# A nanobody against a bacterial DUF5615 protein

The target was a bacterial protein containing a DUF5615 domain. Its site combined helix, strand and loop residues, both nonpolar and charged.

Target sequence: MLRFKIDENLPIEIADLLREAGYEAETVWSEQIQGFSDIELLGICRNEKRVLVTLDMDFSDIRRYRPEDYQGIILLRIASQGKQSVINLFKKVIPHLRYQNLIGYLWIVQKDRIRIRGPER

Starting nanobody: AVQLQASGGGFVQPGGSLRLSCAASGFTSSIILMGWFRQAPGKEREFVSYINRRSGRTYYEDSVKGRFTISRDNSKNTVYLQMNSLRAEDTATYYCAATPYLVLIVTEETWDYWGQGTQVTVSS

The predicted pose of the binder on its target:
Amino acid sequence: MLRFKIDENLPIEIADLLREAGYEAETVWSEQIQGFSDIELLGICRNEKRVLVTLDMDFSDIRRYRPEDYQGIILLRIASQGKQSVINLFKKVIPHLRYQNLIGYLWIVQKDRIRIRGPER
Amino acid sequence: AVQLQASGGGFVQPGGSLRLSCAASGFTSSIILMGWFRQAPGKEREFVSYINRRSGRTYYEDSVKGRFTISRDNSKNTVYLQMNSLRAEDTATYYCAATPYLVLIVTEETWDYWGQGTQVTVSS
């Protein structure tokens, strides 16, 4: 069962959507770890075996943050939009979580598609 | 460059069957989805079916669900569309398409590679 950690700049509704879909989700706010460095946050996600959901483009650098070292990273890459646009985009991502391998991969989510980065196979 | 070659079209009576093939050449391991669109004369190109070549998960447009089956043979870099119970409204040019992405919105603009198409004609 996939378990998620929702980064500080995302609406808390992202966790609610995941829970409604049958997944476990925690926010960095509920764990009082907002403001942690990227390395600290990824370390926590690795130790807790959680997928990180984030807006932070620093995680797209696969030379620095190798996807195979982690339990999955979902990066939402959208234009500067309101809270509802982020929520609506994530609703479209949810159905893919059951059928596409996320562990060890980076998913870069755009408006109409998901680019998958990770181990060669 | 990735090239897609569609084949298997033809004439068939209503209720008949055809099997389309799409062979990829120059294919890279980064291609995730392969599928089919179709275009009837005077109409826009519409989605038919796709398969995730890594997971095997399949997707169908509602009007073909239960009649068409998409499948894959990764050793041949080929996907197939088995079309059963064909109807006159299935008459179209069928195009194979591929993309290195998962699609959130299924439109022809979200697919990167296209074959030239194969004609399917269903008539009495």
């Amino acid at each position: 069962m996939l378990r998620f950690k929702i980064d500080e700049n995302l609406p808390i509704e992202i966790a609610d959507l995941l829970r409604e879909a049958g997944y476990e989700a925690e926010t960095v706010w509920s764990e009082q770890i907002q403001g942690f460095s990227d390395i600290e946050l990824l370390g926590i996600c690795r130790n807790e075996k959680r997928v990180l959901v984030t807006l932070d483009m620093d995680f797209s650098d696969i030379r620095r943050y190798r996807p195979e070292d982690y339990q999955g990273i979902i990066l939402l890459r959208i234009a500067s939009q309101g809270k509802q646009s982020v929520i609506n985009l994530f609703k479209k991502v949810i159905p893919h979580l059951r059928y596409q391998n996320l562990i060890g991969y980076l998913w870069i989510v755009q408006k109409d598609r998901i680019r998958i980065r990770g181990p060669e196979r | 460059a990735v090239q897609l070659q569609a084949s298997g079209g033809g004439f068939v009576q209503p209720g008949g069957s055809l099997r389309l093939s799409c062979a990829a050449s120059g294919f890279t391991s980064s291609i995730i989805l392969m599928g089919w669109f179709r275009q009837a004369p005077g109409k826009e190109r519409e989605f038919v079916s796709y398969i995730n070549r890594r997971s095997g998960r399949t997707y169908y447009e509602d009007s073909v669900k239960g009649r068409f089956t998409i499948s894959r043979d990764n050793s041949k870099n080929t996907v197939y569309l088995q079309m059963n119970s064909l109807r006159a409204e299935d008459t179209a040019t069928y195009y194979c398409a591929a993309t290195p992405y998962l699609v959130l919105i299924v439109t022809e603009e979200t697919w990167d590679y296209w074959g030239q198409g194969t004609q399917v004609t269903v008539s009495s």

Nothing was measured: all structures and effects on binding were a model's predictions. Numbering is sequential along each chain and follows no antibody scheme. Each variant was made from, and compared with, the best design so far, called the reference.

## CDR3 beside target Asp112 and Arg113

The first variant combined V103P and I105T. Binder Val103 had grazed target His96, Asp112 and Arg113, while Ile105 lay against target Asp112 and shared a backbone hydrogen bond with it. Predicted affinity was far lower. The model could not place the binder reliably, and neither edit could be blamed alone.

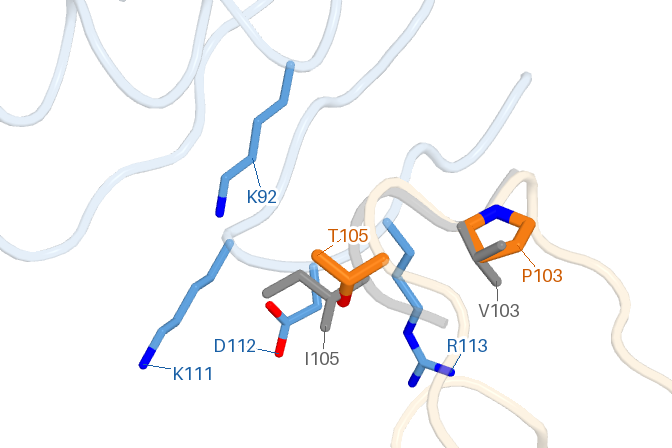
I105T and V103P, with old side chains in gray, new ones in orange, and target Lys92, Lys111, Asp112 and Arg113 in blue. Throughout, dashed lines are the polar contacts of just the one model drawn; the text goes by what most predictions agree on, which may be fewer bonds.

I105R changed only the isoleucine resting on target Asp112. This variant was more likely to bind, by the model, and became the reference. Arginine kept the packing and backbone bond and added a salt bridge to that aspartate, the probable source of the gain.

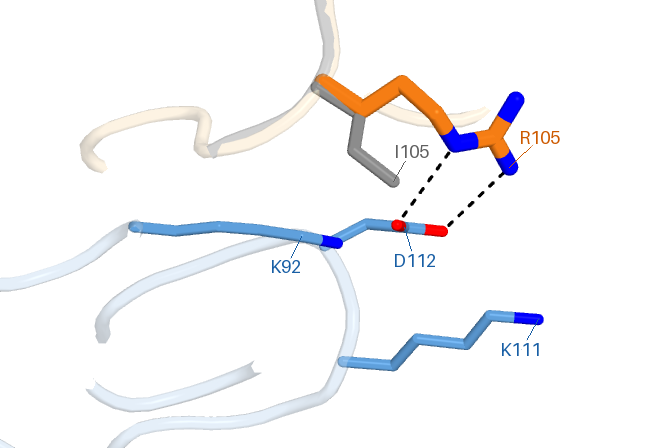
I105R beside target Lys92, Lys111 and Asp112.

D112N neutralized the binder's own Asp112, which had formed a salt bridge with target Arg113. The edit was predicted to weaken binding. Asparagine only brushed the arginine, suggesting that the charge pair had been useful.

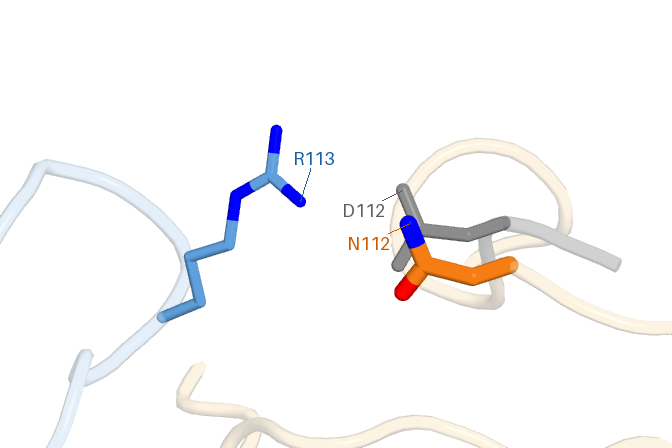
Binder edit D112N near target Arg113.

## CDR2 and the middle of CDR3

N52P and T99I altered binder residues that, in the reference, lightly touched target Gln100 and Arg113, respectively. By the score, the pair was far inferior. No dependable complex emerged, and such faint original contacts did not explain the loss.

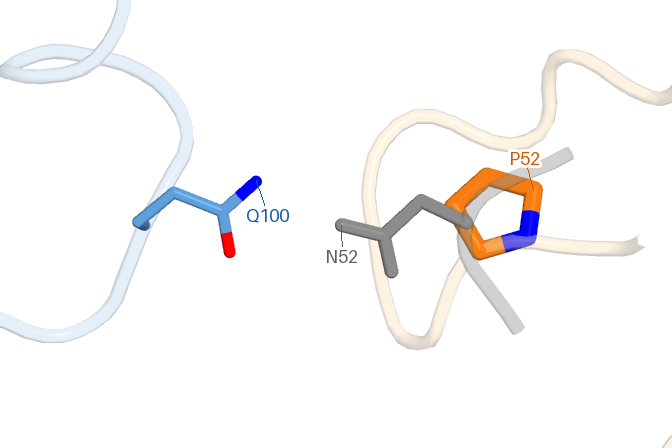
N52P near target Gln100.

V103R put a long, positive side chain where valine had skimmed target His96, Asp112 and Arg113. Binding became much less likely, by the model, and the binder's placement was uncertain. Crowding, or repulsion from target Arg113, may have been responsible.

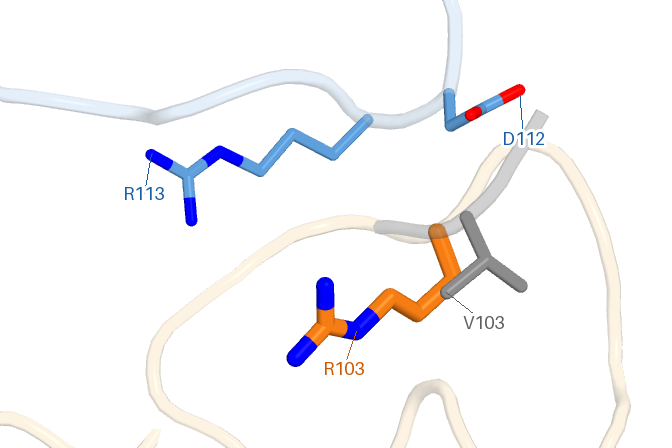
V103R beside target Asp112 and Arg113.

Y101P replaced a tyrosine that lay across target Arg113, Ile114 and Arg115. Predicted affinity fell steeply, with no trustworthy bound arrangement. Proline presumably could not cover the same surface as the aromatic ring, and may also have distorted the loop.

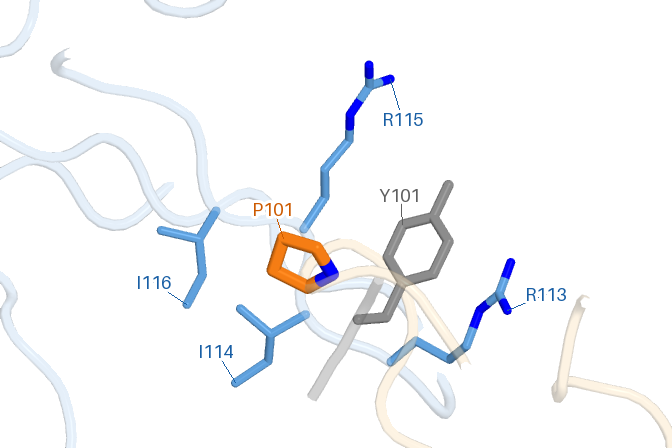
Y101P laid onto the reference pose, with target Arg113, Ile114, Arg115 and Ile116.

L102E came with T110W. Binder Leu102 had nestled among target His96, Gln100, Ile114 and Ile116, pairing backbones with Ile114, while Thr110 contacted target Arg113 through packing and a backbone hydrogen bond. The edits were predicted to weaken binding greatly, and the interface was unresolved. Burying a carboxylate beside isoleucines would be costly, although the tryptophan's bulk could also have mattered.

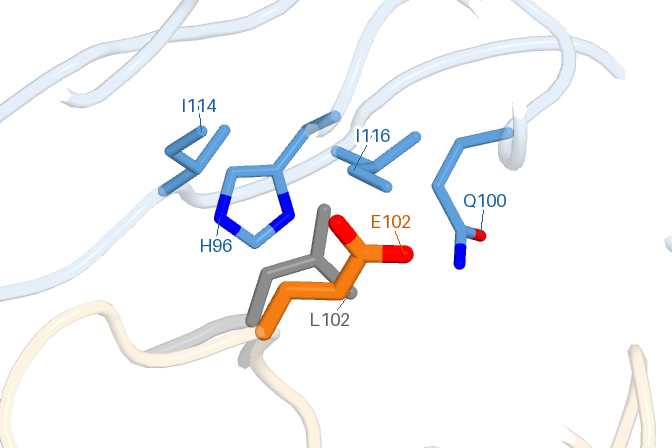
L102E laid onto the reference pose, among target His96, Gln100, Ile114 and Ile116.

## Charged and nonpolar contacts across both loops

R54Q, T99D, R105T and D112K were applied together. Binder Arg54 had no lasting partner and Thr99 grazed target Arg113, whereas binder Arg105 and Asp112 formed salt bridges with target Asp112 and Arg113, respectively. The variant was far inferior by the score and could not be positioned with confidence. Removing both bridges while bringing lysine near an arginine offered a plausible explanation.

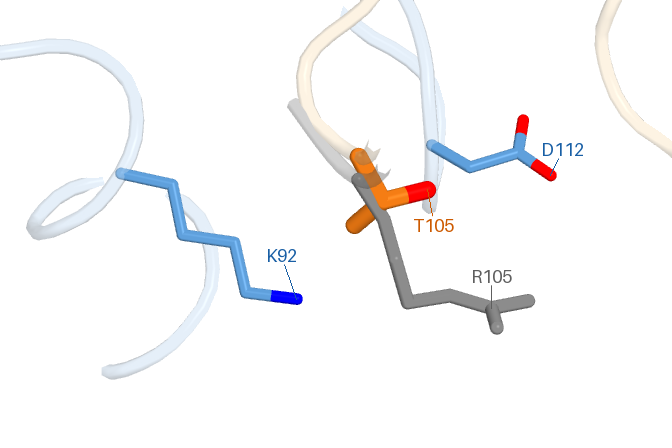
R105T beside target Lys92 and Asp112.

Another variant carried R57Y, Y101E, L102M and V103H. Binder Arg57 had leaned on target Tyr99 and hydrogen-bonded to it. Binder Tyr101 and Leu102 together covered target Arg113 through Ile116, with Val103 making only glancing contact. Predicted affinity was much lower, and no clear binding mode appeared. Disrupted central packing was a likely cause, though no edit was isolated.

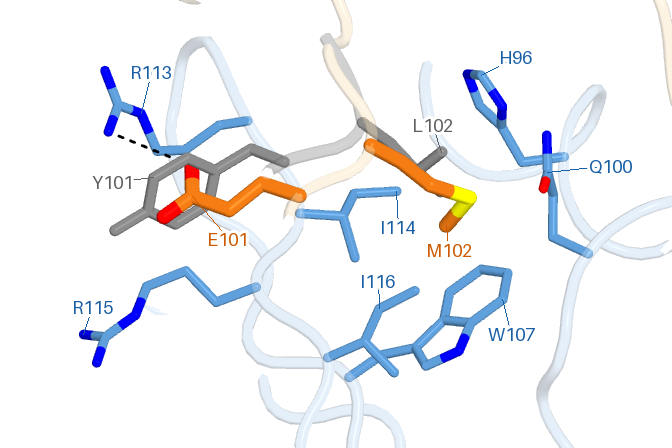
L102M and Y101E with target His96, Gln100, Trp107 and Arg113 through Ile116.

R105N exchanged the arginine paired with target Asp112 for a short, neutral amide. The model made this variant less likely to bind. Asparagine still touched the aspartate and hydrogen-bonded to it, but the salt bridge and backbone pairing were gone, which probably accounted for the decline.

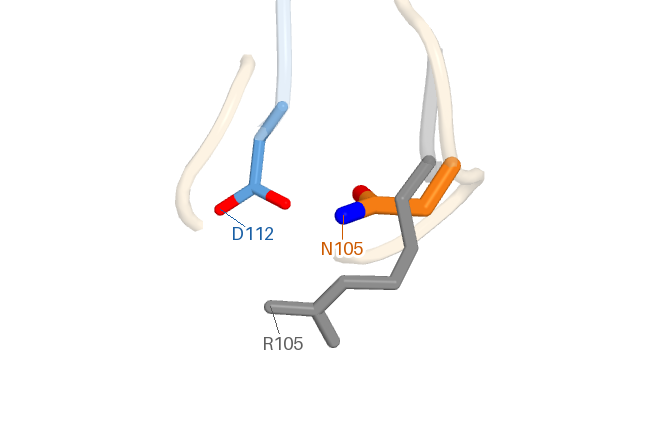
R105N against target Asp112.

## Contacts around target Lys92 and Tyr99

S55I was paired with L104G. Binder Ser55 had only skirted target Tyr99 and Gln100, but Leu104 sat against target Lys92, Asp112, Arg113 and Ile114, bonding backbone to backbone with that aspartate. A large weakening of binding was predicted, without a credible complex. Glycine would remove the leucine's packing and loosen the loop, although S55I may have contributed.

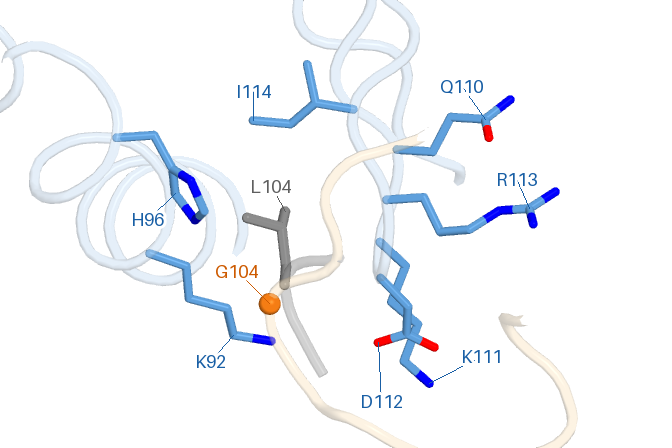
L104G laid onto the reference pose, near target Lys92, His96 and Gln110 through Ile114.

Y101Q and L104S put smaller polar groups in place of the tyrosine over target Arg113 to Arg115 and the leucine beside target Lys92 and Ile114. This variant was far less likely to bind, by the model. Its contacts could not be assigned, but lost nonpolar coverage seemed a reasonable cause.

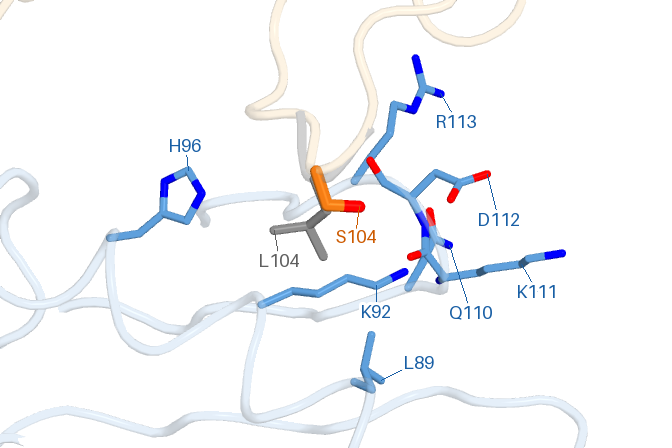
L104S laid onto the reference pose, near target Leu89, Lys92, His96, Asp112 and Arg113.

R57H and R105V replaced two binder arginines, one hydrogen-bonded to target Tyr99 and the other bridged to target Asp112. Predicted affinity was higher, and both edits entered the reference. His57 and Val105 kept the packing against those partners but lost the polar bonds. Elsewhere, binder Ile32 met target Ile116, Leu102 reached target Trp107, and Ser55 bonded to the backbone of target Tyr99. A better overall fit may have outweighed the lost salt bridge, with neither edit earning sole credit.

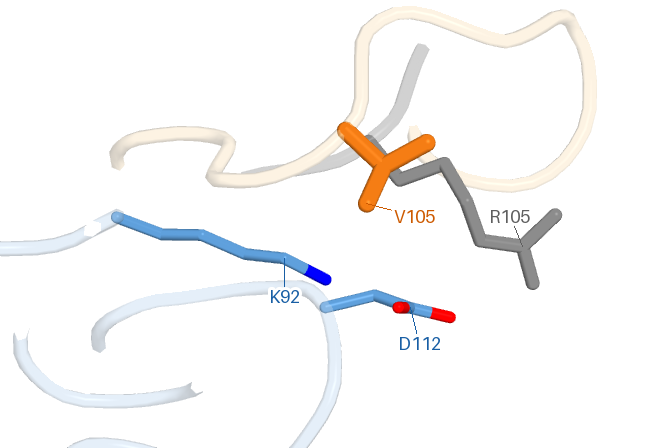
R105V beside target Lys92 and Asp112.

L102Y and L104Q changed both central leucines. Binder Leu102 had contacted target His96, Gln100, Trp107, Ile114 and Ile116, and the partners of Leu104 now included target Val93. The result was far inferior by the score, with no settled orientation. Tyrosine may have been too large, or glutamine too polar, for these surroundings.

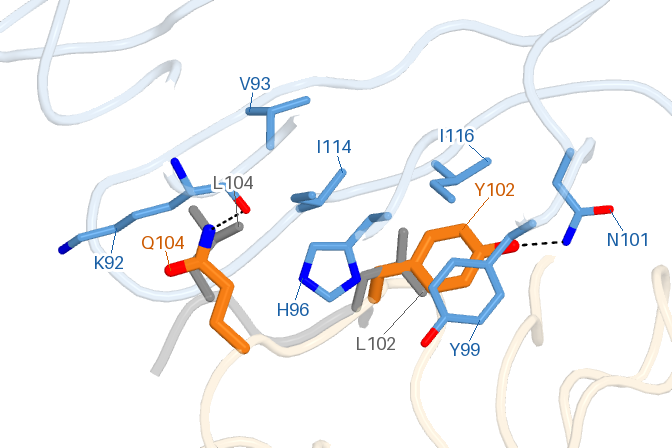
L102Y and L104Q among target Lys92, Val93, His96, Tyr99, Ile114 and Ile116.

V103K and L104W enlarged the valine whose backbone now bonded to target His96 and the leucine lodged by target Lys92, Val93 and Ile114. Predicted affinity dropped sharply, and the bound geometry was unreliable. The added bulk or positive charge was probably hard to accommodate.

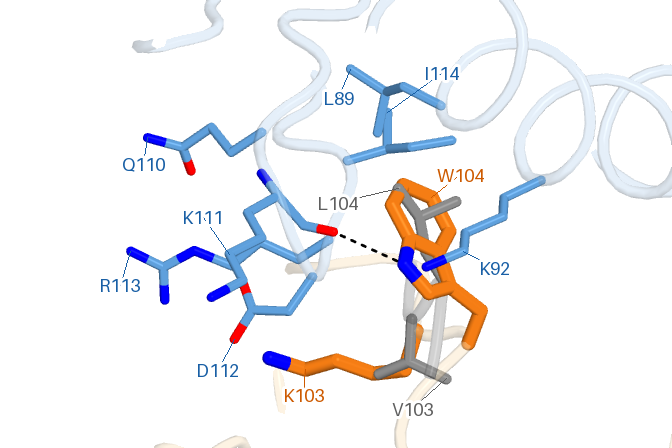
L104W and V103K near target Leu89, Lys92 and Gln110 through Ile114.

## The flanks of the CDR3 contact

R53W, V103P, T110V and D112N were combined. Binder Arg53 had no persistent contact, Val103 bonded through its backbone to target His96, and binder Thr110 and Asp112 both engaged target Arg113. The variant was superior by the score and became the reference with all four edits.

Pro103 kept the backbone bond, and Val110 lost its own but rested against target Asp112 and Arg113. Binder Trp53 and Asn112 had no steady partners. New hydrogen bonds joined binder Asn52 to the backbone of target Tyr99 and, through a backbone contact, binder Glu109 to target Arg113. Since D112N had been unfavorable alone, and V103P alongside I105T, their effects probably depended on the surrounding sequence or were offset by the other edits.

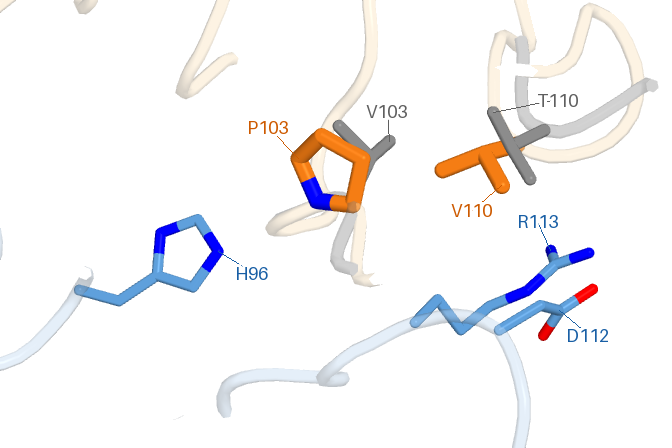
V103P and T110V with target His96, Asp112 and Arg113.

H57Y and E109W replaced the histidine lying on target Tyr99 and the glutamate with a backbone bond to target Arg113. Together they were predicted to weaken binding. Tyr57 kept the packing, while Trp109 hydrogen-bonded to target Asp112 instead of Arg113. That exchange may have been unfavorable, though the tyrosine could not be excluded as a cause.

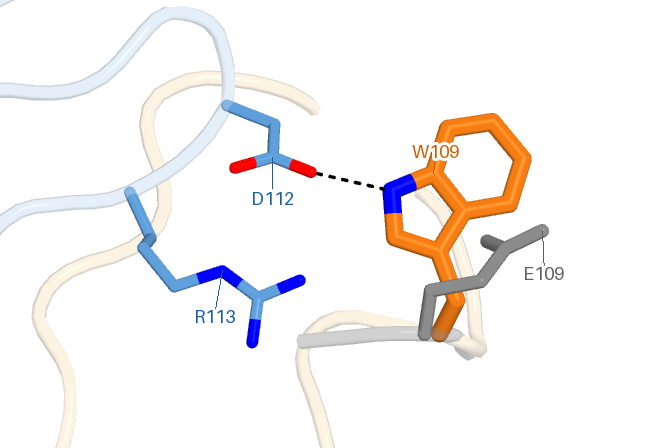
E109W beside target Asp112 and Arg113.

## The assembled interface

The best design differed from the start by R53W, R57H, V103P, I105V, T110V and D112N. Its predicted affinity was far higher, and its interface was modelled with confidence.

Final nanobody: AVQLQASGGGFVQPGGSLRLSCAASGFTSSIILMGWFRQAPGKEREFVSYINWRSGHTYYEDSVKGRFTISRDNSKNTVYLQMNSLRAEDTATYYCAATPYLPLVVTEEVWNYWGQGTQVTVSS

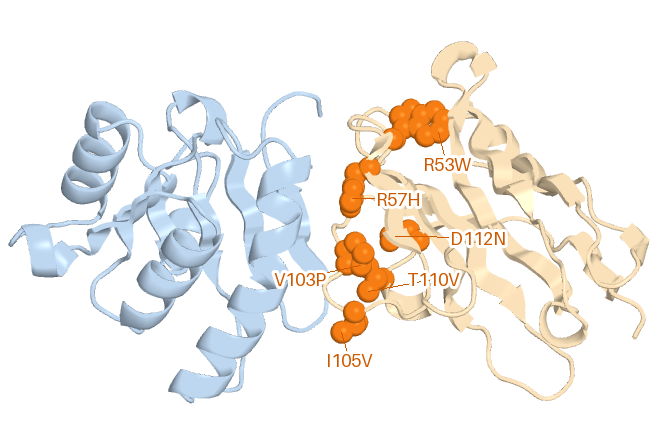
The final complex, with the target in pale blue, the binder in pale orange and side chains changed from the start as orange spheres.

The predictions favored a binder built around three CDR3 side chains: aromatic Tyr101 across target Arg113 to Arg115, Leu102 against target Trp107, Ile114 and Ile116, and Leu104 by target Lys92 and Val93. Both leucines also paired their backbones with the target's. CDR2 supported this core at target Tyr99, through packing by His57 and hydrogen bonds from the small polar Asn52 and Ser55.

At the flanks, the model favored compact residues: valine or proline at binder position 103, and valines at 105 and 110 in the best combination. Salt bridges to target Asp112 and Arg113 appeared helpful in single edits but were dispensable when other contacts formed. The predictions argued against large or positive residues at binder position 103, and above all against replacing the tyrosine or either leucine, since every variant that did so, alone or with other edits, was far inferior.